Biochemist: A glutamate beside a tyrosine on a helix marks the site on our target, the excisionase from transposon Tn916. The binder is an antibody Fv, numbered sequentially along each chain.

Target: MTYPKKVMSLKELAEYTGLPKKYFIEAYRSQDNNFAWKMNPGASNSKIMFDTEEFDAWRLRKLKAEVSAMRRRGCGVA

Starting design: VH: EVQLVESGGGLVQPKGSLKLSCAASGFTFSDSLMNWVRQAPGKGLEWVARIDTESFGGVTYYADSVKDRFTISRDDSQSMLYLQMNNLKTEDTAMYYCVRGNFQYWGQGTSVTVSS VL: DIQMTQSPASLSASVGETVTITCRASGNDNGFLAWFQQKQGKSPQLLVYNVLFLQDGVPSRFSGSGSGTQYSLKINSLQPEDFGSYYCQHFSPEYATFGGGTKLEIK

This is the structural model for those sequences.
Amino acid sequence: MTYPKKVMSLKELAEYTGLPKKYFIEAYRSQDNNFAWKMNPGASNSKIMFDTEEFDAWRLRKLKAEVSAMRRRGCGVA
Amino acid sequence: EVQLVESGGGLVQPKGSLKLSCAASGFTFSDSLMNWVRQAPGKGLEWVARIDTESFGGVTYYADSVKDRFTISRDDSQSMLYLQMNNLKTEDTAMYYCVRGNFQYWGQGTSVTVSS
Amino acid sequence: DIQMTQSPASLSASVGETVTITCRASGNDNGFLAWFQQKQGKSPQLLVYNVLFLQDGVPSRFSGSGSGTQYSLKINSLQPEDFGSYYCQHFSPEYATFGGGTKLEIK
């Protein structure tokens, strides 16, 4: 996935990718987040910024892991 | 509340021209990528065109089926999206939807009929 | 551009049944895959984004899956309000491509 900037805000990413803001909020809150941070640490309403390359790598790893888990439960495409 | 209202559809002869408009409200239009999507009667959805924001260079993209005949444009000061359709063909007959770039928000559509 | 081949084109099923709709992509550019529902006379509505994730307000009987070039939408315990047309979509920032659609009719 090619992004127009190396660093993008949550709002920019939601508009550019077509994914809901909720998705990016959950990515930021994930335990393995190594790609997103608050622009102003300590501010409760700070913008959340993403390293787009690391975020996309995380997105793809999570999809692969979830598909594997669904196959074990019998929910996915074989 | 996001609203997208299309207008400008109608009946037009082959090789004619028509300009569609979409009035946007309820969001910062200048920050949003915008699309046109169409649906021929009884058929599926077909993406038509996309226009980026000025911060992303205002770049336009077109489906091959409409390239060089259709022009997408925007007026951020009026929160308007446009589709100029030239050299129309019968296969351009469809409902045309204005769609915000994240595809969560669709207008109600405006109908275009290209017929002799 | 990535093309989406959706199957079946139409499907009849009874309330309470489980149905699966599939899409095959012509290639894999690691873009985004979504599913839309369209009821007759209405604009399409987003059901599933990024392969797996339900849009807010979508019942949990819907699920998306797949990777690479093979994707599916599954509807468990089909309800009367689920009939209509379904479309998969491949999205990259430069373009979007829809599958041909599946018309789901309730017997």

Structural biologist: Every structure and outcome here is a model's prediction, untested by experiment. Initially, the heavy chain meets that pair, target E15 and Y16, while the light chain covers target L19, Y23, R59 and L63.

Biochemist: Does the first step, light-chain Y49F+V51N, raise, lower or preserve binding?

Structural biologist: It lowers predicted binding. Light-chain Y49 originally rests against target L19, P20 and Y23, and light-chain V51 against target L63. Losing a hydroxyl or putting an amide beside leucine could hurt, but the variant cannot be placed reliably.

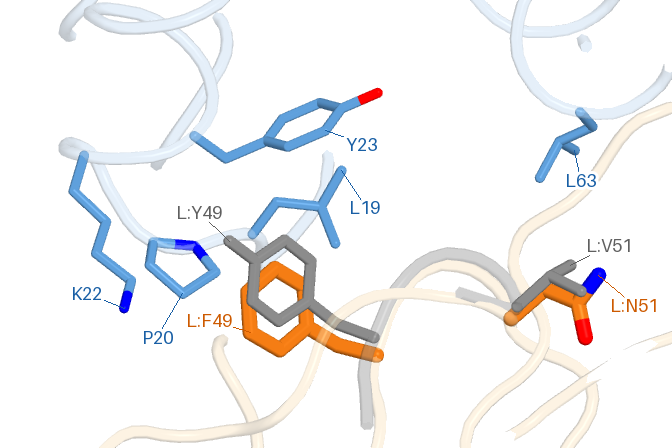
Light-chain Y49F+V51N near target L19, P20, Y23 and L63, with old side chains gray, new ones orange and target residues blue. Each close-up shows one of several predicted models, with close polar atoms joined by dashes; the text counts only contacts that most of the models share.

Biochemist: Suppose I order light-chain F32T+L52Y. Should it bind better or worse?

Structural biologist: Far worse, by prediction. Light-chain F32 contacts target M1, T17, L19 and R59, a spread threonine probably cannot cover, while light-chain L52 meets target L63 and E66. With no dependable pose, neither substitution can be singled out.

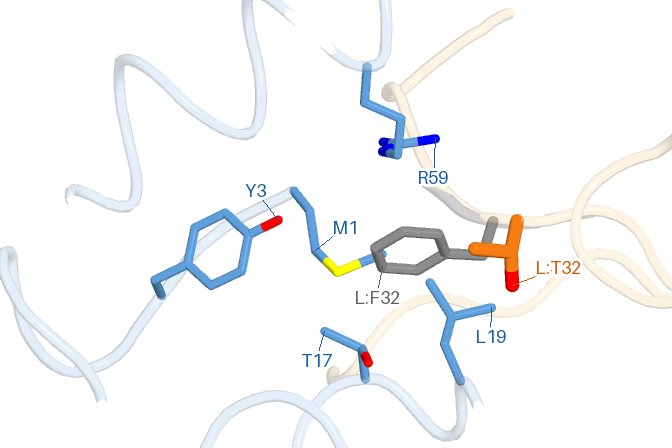
Light-chain F32T near target M1, T17, L19 and R59.

Biochemist: How would you characterise heavy-chain S32Y+N102S?

Structural biologist: Greatly improved predicted binding, making this the parent sequence for subsequent comparisons. Heavy-chain N102 simply lay against target G18. Serine hydrogen-bonds to the target T17 backbone, pairs backbone to backbone with G18 and touches L19, perhaps because it fits closer. Heavy-chain T53 also gains a hydrogen bond to target E15. The new tyrosine has no stable contact, though it may contribute indirectly.

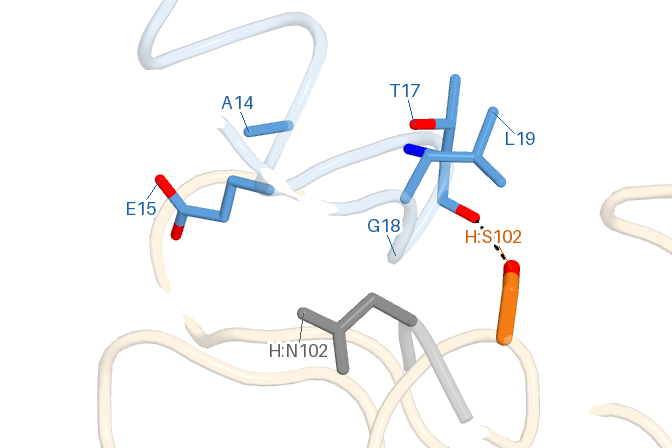
Heavy-chain N102S near target T17, G18 and L19.

Biochemist: Does heavy-chain L33A+S55T compromise binding relative to that parent?

Structural biologist: Yes, severely, in the model. Heavy-chain L33 loses its packing against target G18, and heavy-chain S55 its hydrogen bond to target E15. Both replacements only graze the target, and the bond to its T17 backbone disappears too.

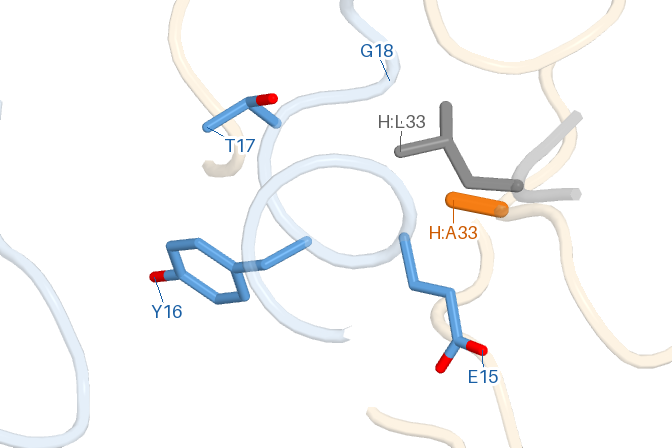
Heavy-chain L33A near target E15 and G18.

Biochemist: Is binding worse or better with heavy-chain D52F + light-chain F91N?

Structural biologist: Worse, as computed. Heavy-chain F52 settles against target E15 and Y16, where aspartate had no lasting contact. However, light-chain N91 gives up the ring's packing against target L19, and hydrogen bonds to target E15 and Y16 go. Those losses may outweigh the gain.

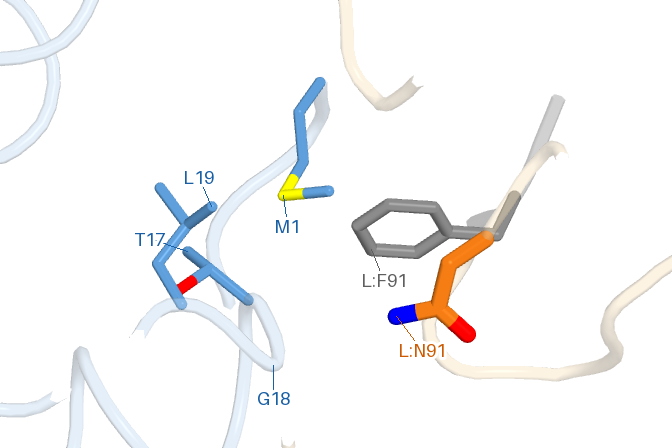
Light-chain F91N near target T17, G18 and L19.

Biochemist: Does heavy-chain L33A + light-chain F91N raise, lower or preserve binding?

Structural biologist: It sharply lowers predicted binding. The parent's leucine and phenylalanine cover target G18 and L19, respectively. Removing both plausibly leaves that loop unsupported, though no trustworthy pose shows it.

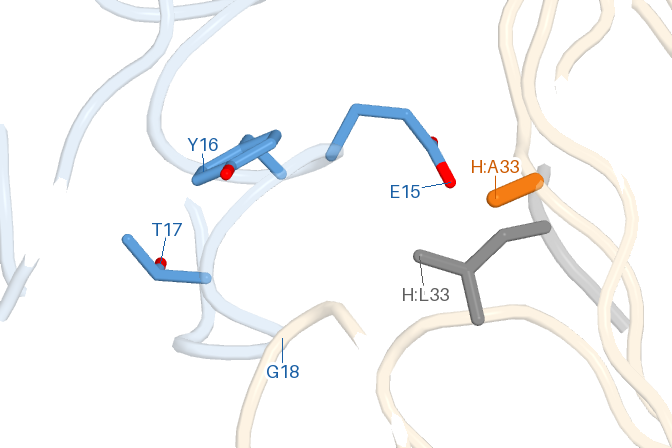
Heavy-chain L33A beside target E15 through G18.

Biochemist: If I order heavy-chain T53S + light-chain Q55A, should I expect better or worse?

Structural biologist: Far worse; predicted binding drops. Heavy-chain T53 both packs against and hydrogen-bonds to target E15, whereas serine hardly reaches it. Threonine's methyl may hold the hydroxyl in place. Light-chain position 55 has no steady contact either way, but an indirect effect remains possible.

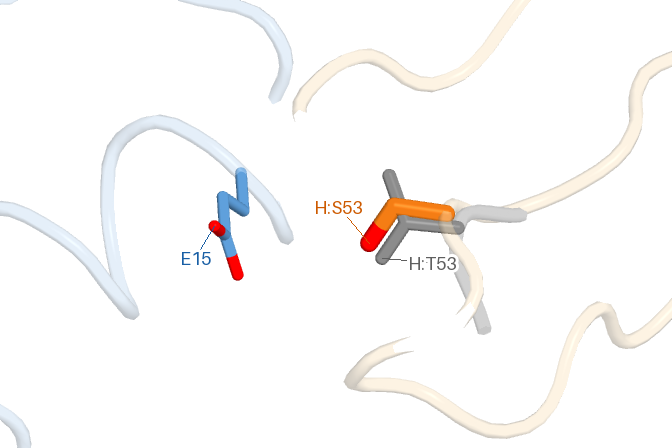
Heavy-chain T53S near target E15.

Biochemist: Characterise the outcome of heavy-chain L33A+T53S.

Structural biologist: Heavily impaired binding in the model. Alanine makes a backbone hydrogen bond to target E15, but serine again loses threonine's hold there. Heavy-chain S102 also loses its bonds to target T17 and G18.

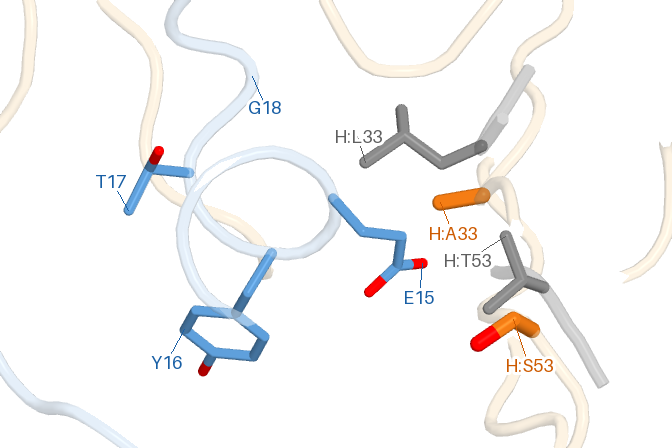
Heavy-chain L33A+T53S near target E15 through G18.

Biochemist: Does heavy-chain T53L+G101H compromise binding?

Structural biologist: Yes, it is predicted to. Leucine, lacking a hydroxyl, lets go of target E15. Histidine contacts target Y16 and bonds to its backbone, where glycine only brushed target G18. The binder shifts, however, and heavy-chain R50 loses its own bond to that backbone.

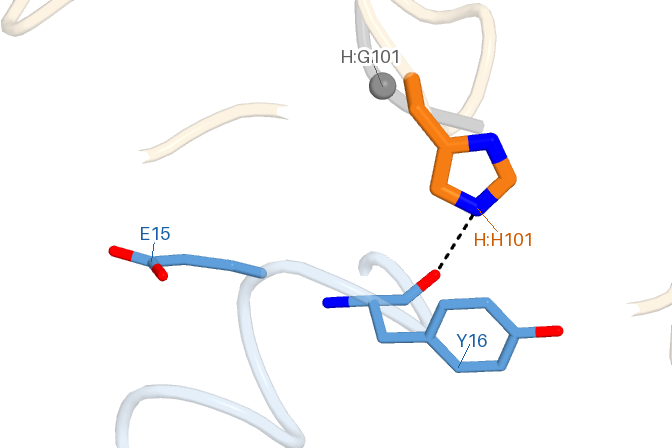
Heavy-chain G101H near target E15 and Y16, with the old binder overlaid on the new pose.

Biochemist: Worse or better with heavy-chain D31N+S55Q?

Structural biologist: Much worse, by prediction. Heavy-chain D31 only skims target E15, while heavy-chain S55 hydrogen-bonds to it. Glutamine may be too long for that bond, but without a reliable pose this is conjecture.

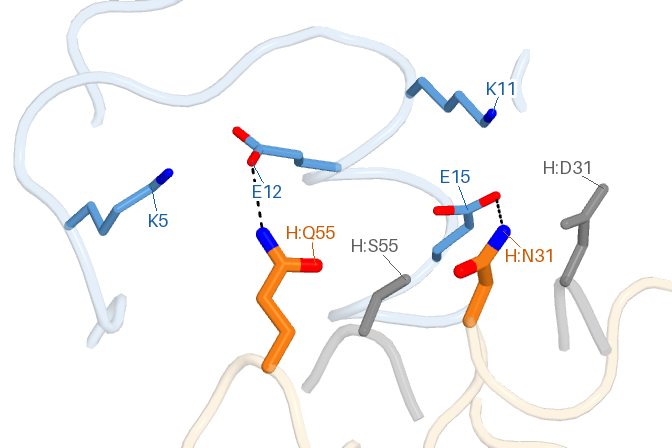
Heavy-chain D31N+S55Q near target K11, E12 and E15.

Biochemist: Does heavy-chain L33A+D52F raise, lower or preserve binding?

Structural biologist: It raises predicted binding and becomes the parent sequence. Alanine packs against target E15 instead of leucine's G18, and phenylalanine adds contact with target E15 and Y16. Heavy-chain D31 regains a salt bridge to target K11, although several hydrogen bonds go. Both substitutions appeared in losing combinations earlier, so they may cooperate, with alanine making room for the ring.

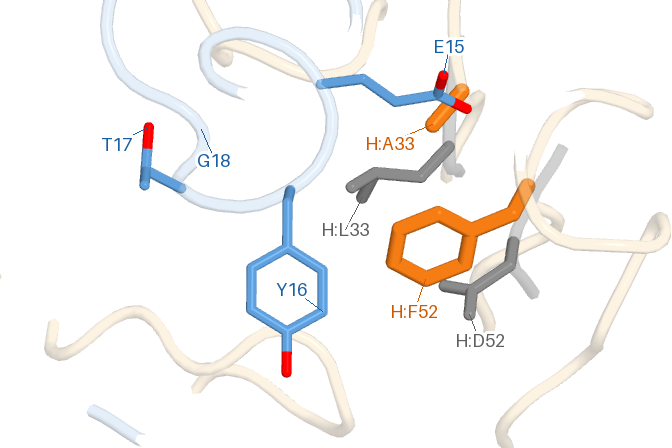
Heavy-chain L33A+D52F near target E15, Y16 and G18.

Biochemist: I'm weighing an order for heavy-chain A33G + light-chain G31L. Better or worse?

Structural biologist: Far worse for expected binding. Glycine removes the methyl against target E15. Leucine reaches target M1, where the old glycine skirted target R59 and L63, but light-chain N50 loses its hydrogen bond to target R59. Altered flexibility in either loop might also matter.

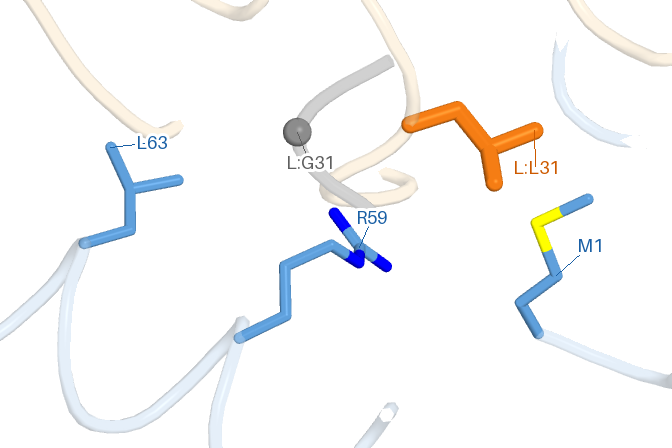
Light-chain G31L near target M1, R59 and L63.

Biochemist: What is the outcome of heavy-chain S102E + light-chain F91Q?

Structural biologist: Essentially unchanged predicted binding, so the parent stays. The serine is only loosely engaged by now, and glutamate lies against target P20. Glutamine trades the ring's packing against target T17 and G18 for a bond to the G18 backbone, possibly an even exchange.

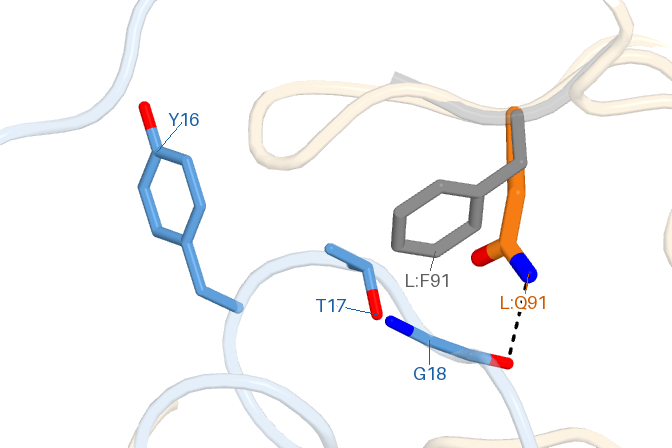
Light-chain F91Q near target Y16, T17 and G18.

Biochemist: Does heavy-chain T53P+S102T compromise binding?

Structural biologist: Yes, badly, in the prediction. Proline has neither a hydroxyl nor a backbone NH, and both of heavy-chain T53's hydrogen bonds to target E15 vanish, along with neighbouring packing. Heavy-chain T102 contacts target G18 more fully than serine did, apparently without compensating.

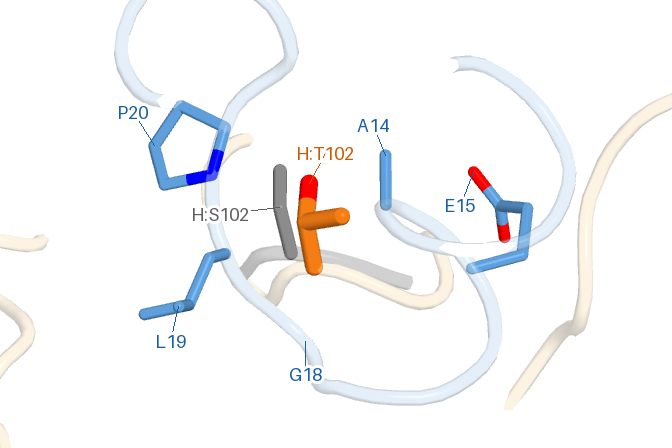
Heavy-chain S102T near target G18, L19 and P20.

Biochemist: Is binding worse or better with heavy-chain Q104G + light-chain A96T?

Structural biologist: Neither; modelled binding is about the same, and the parent stays. Glycine drops glutamine's contact with target P20, suggesting that it is dispensable. Light-chain position 96 has no persistent contact before or after.

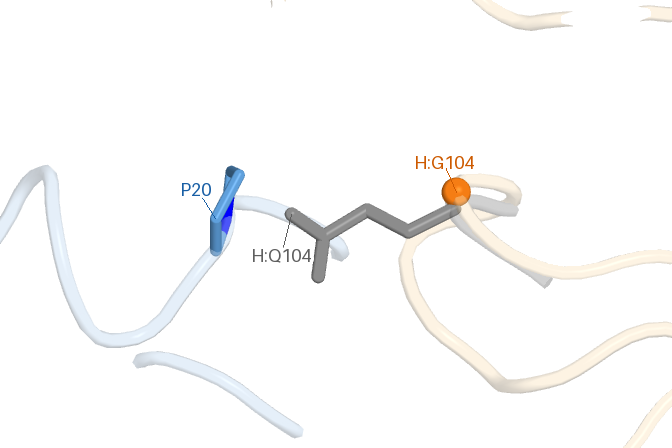
Heavy-chain Q104G near target P20.

Biochemist: Does light-chain Y49W+P93G raise, lower or preserve binding?

Structural biologist: It greatly lowers predicted binding. Tryptophan keeps tyrosine's contacts with target P20 and Y23 and adds L19, but glycine largely surrenders proline's contacts with target M1 and Y16. Heavy-chain packing against target K11, E15 and K21 suffers too. A looser loop or the bulkier ring could be responsible.

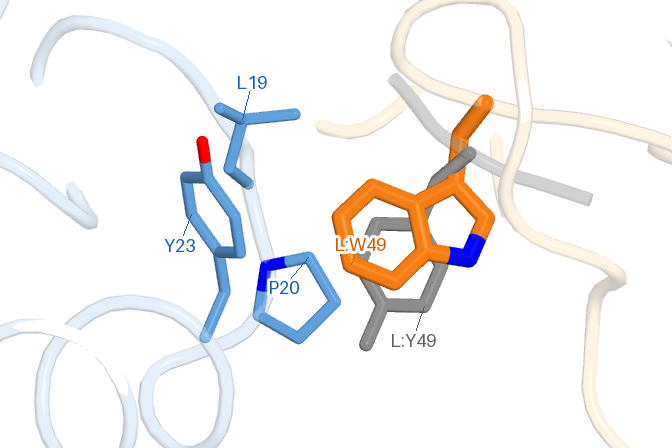
Light-chain Y49W near target L19, P20 and Y23.

Biochemist: Which design comes out best overall?

Structural biologist: The one carrying heavy-chain S32Y+L33A+D52F+N102S, with a confidently modelled interface and far better predicted binding than the start.

Final design: VH: EVQLVESGGGLVQPKGSLKLSCAASGFTFSDYAMNWVRQAPGKGLEWVARIFTESFGGVTYYADSVKDRFTISRDDSQSMLYLQMNNLKTEDTAMYYCVRGSFQYWGQGTSVTVSS VL: DIQMTQSPASLSASVGETVTITCRASGNDNGFLAWFQQKQGKSPQLLVYNVLFLQDGVPSRFSGSGSGTQYSLKINSLQPEDFGSYYCQHFSPEYATFGGGTKLEIK

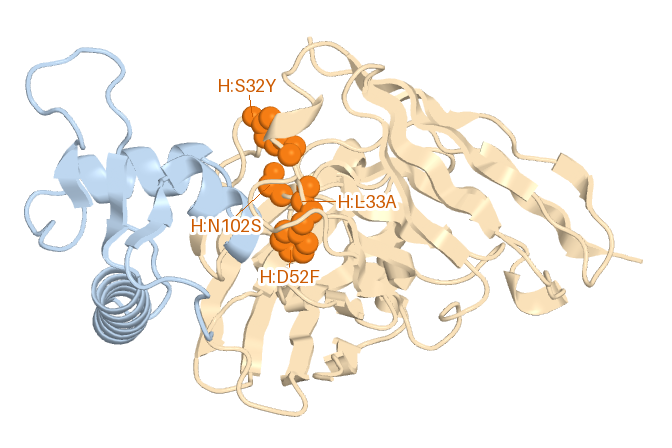
The final complex, with the target pale blue, the binder pale orange and side chains changed from the start as orange spheres.

Biochemist: So what does this target want from a binder?

Structural biologist: The predictions favor surrounding target E15 and Y16 with heavy-chain T53 for hydrogen bonds, aromatic heavy-chain F52 and F56 for packing, and small heavy-chain A33, which wins only alongside F52. Heavy-chain D31 and Y32 meet target K11 and K21 through a salt bridge and a hydrogen bond, respectively.

They also favor keeping the rings of light-chain F32, Y49 and P93 against target M1, Y16, L19 and Y23, hydrophobic light-chain V51 and L52 against target L63, and polar light-chain N50 bonded to target Y23 and R59. Heavy-chain Q104G is tolerated in its pairing, as is heavy-chain S102E + light-chain F91Q.

Avoid replacing heavy-chain T53, putting asparagine at light-chain 91, or putting glycine at heavy-chain 33 or light-chain 93, remembering that each warning is inferred from paired substitutions.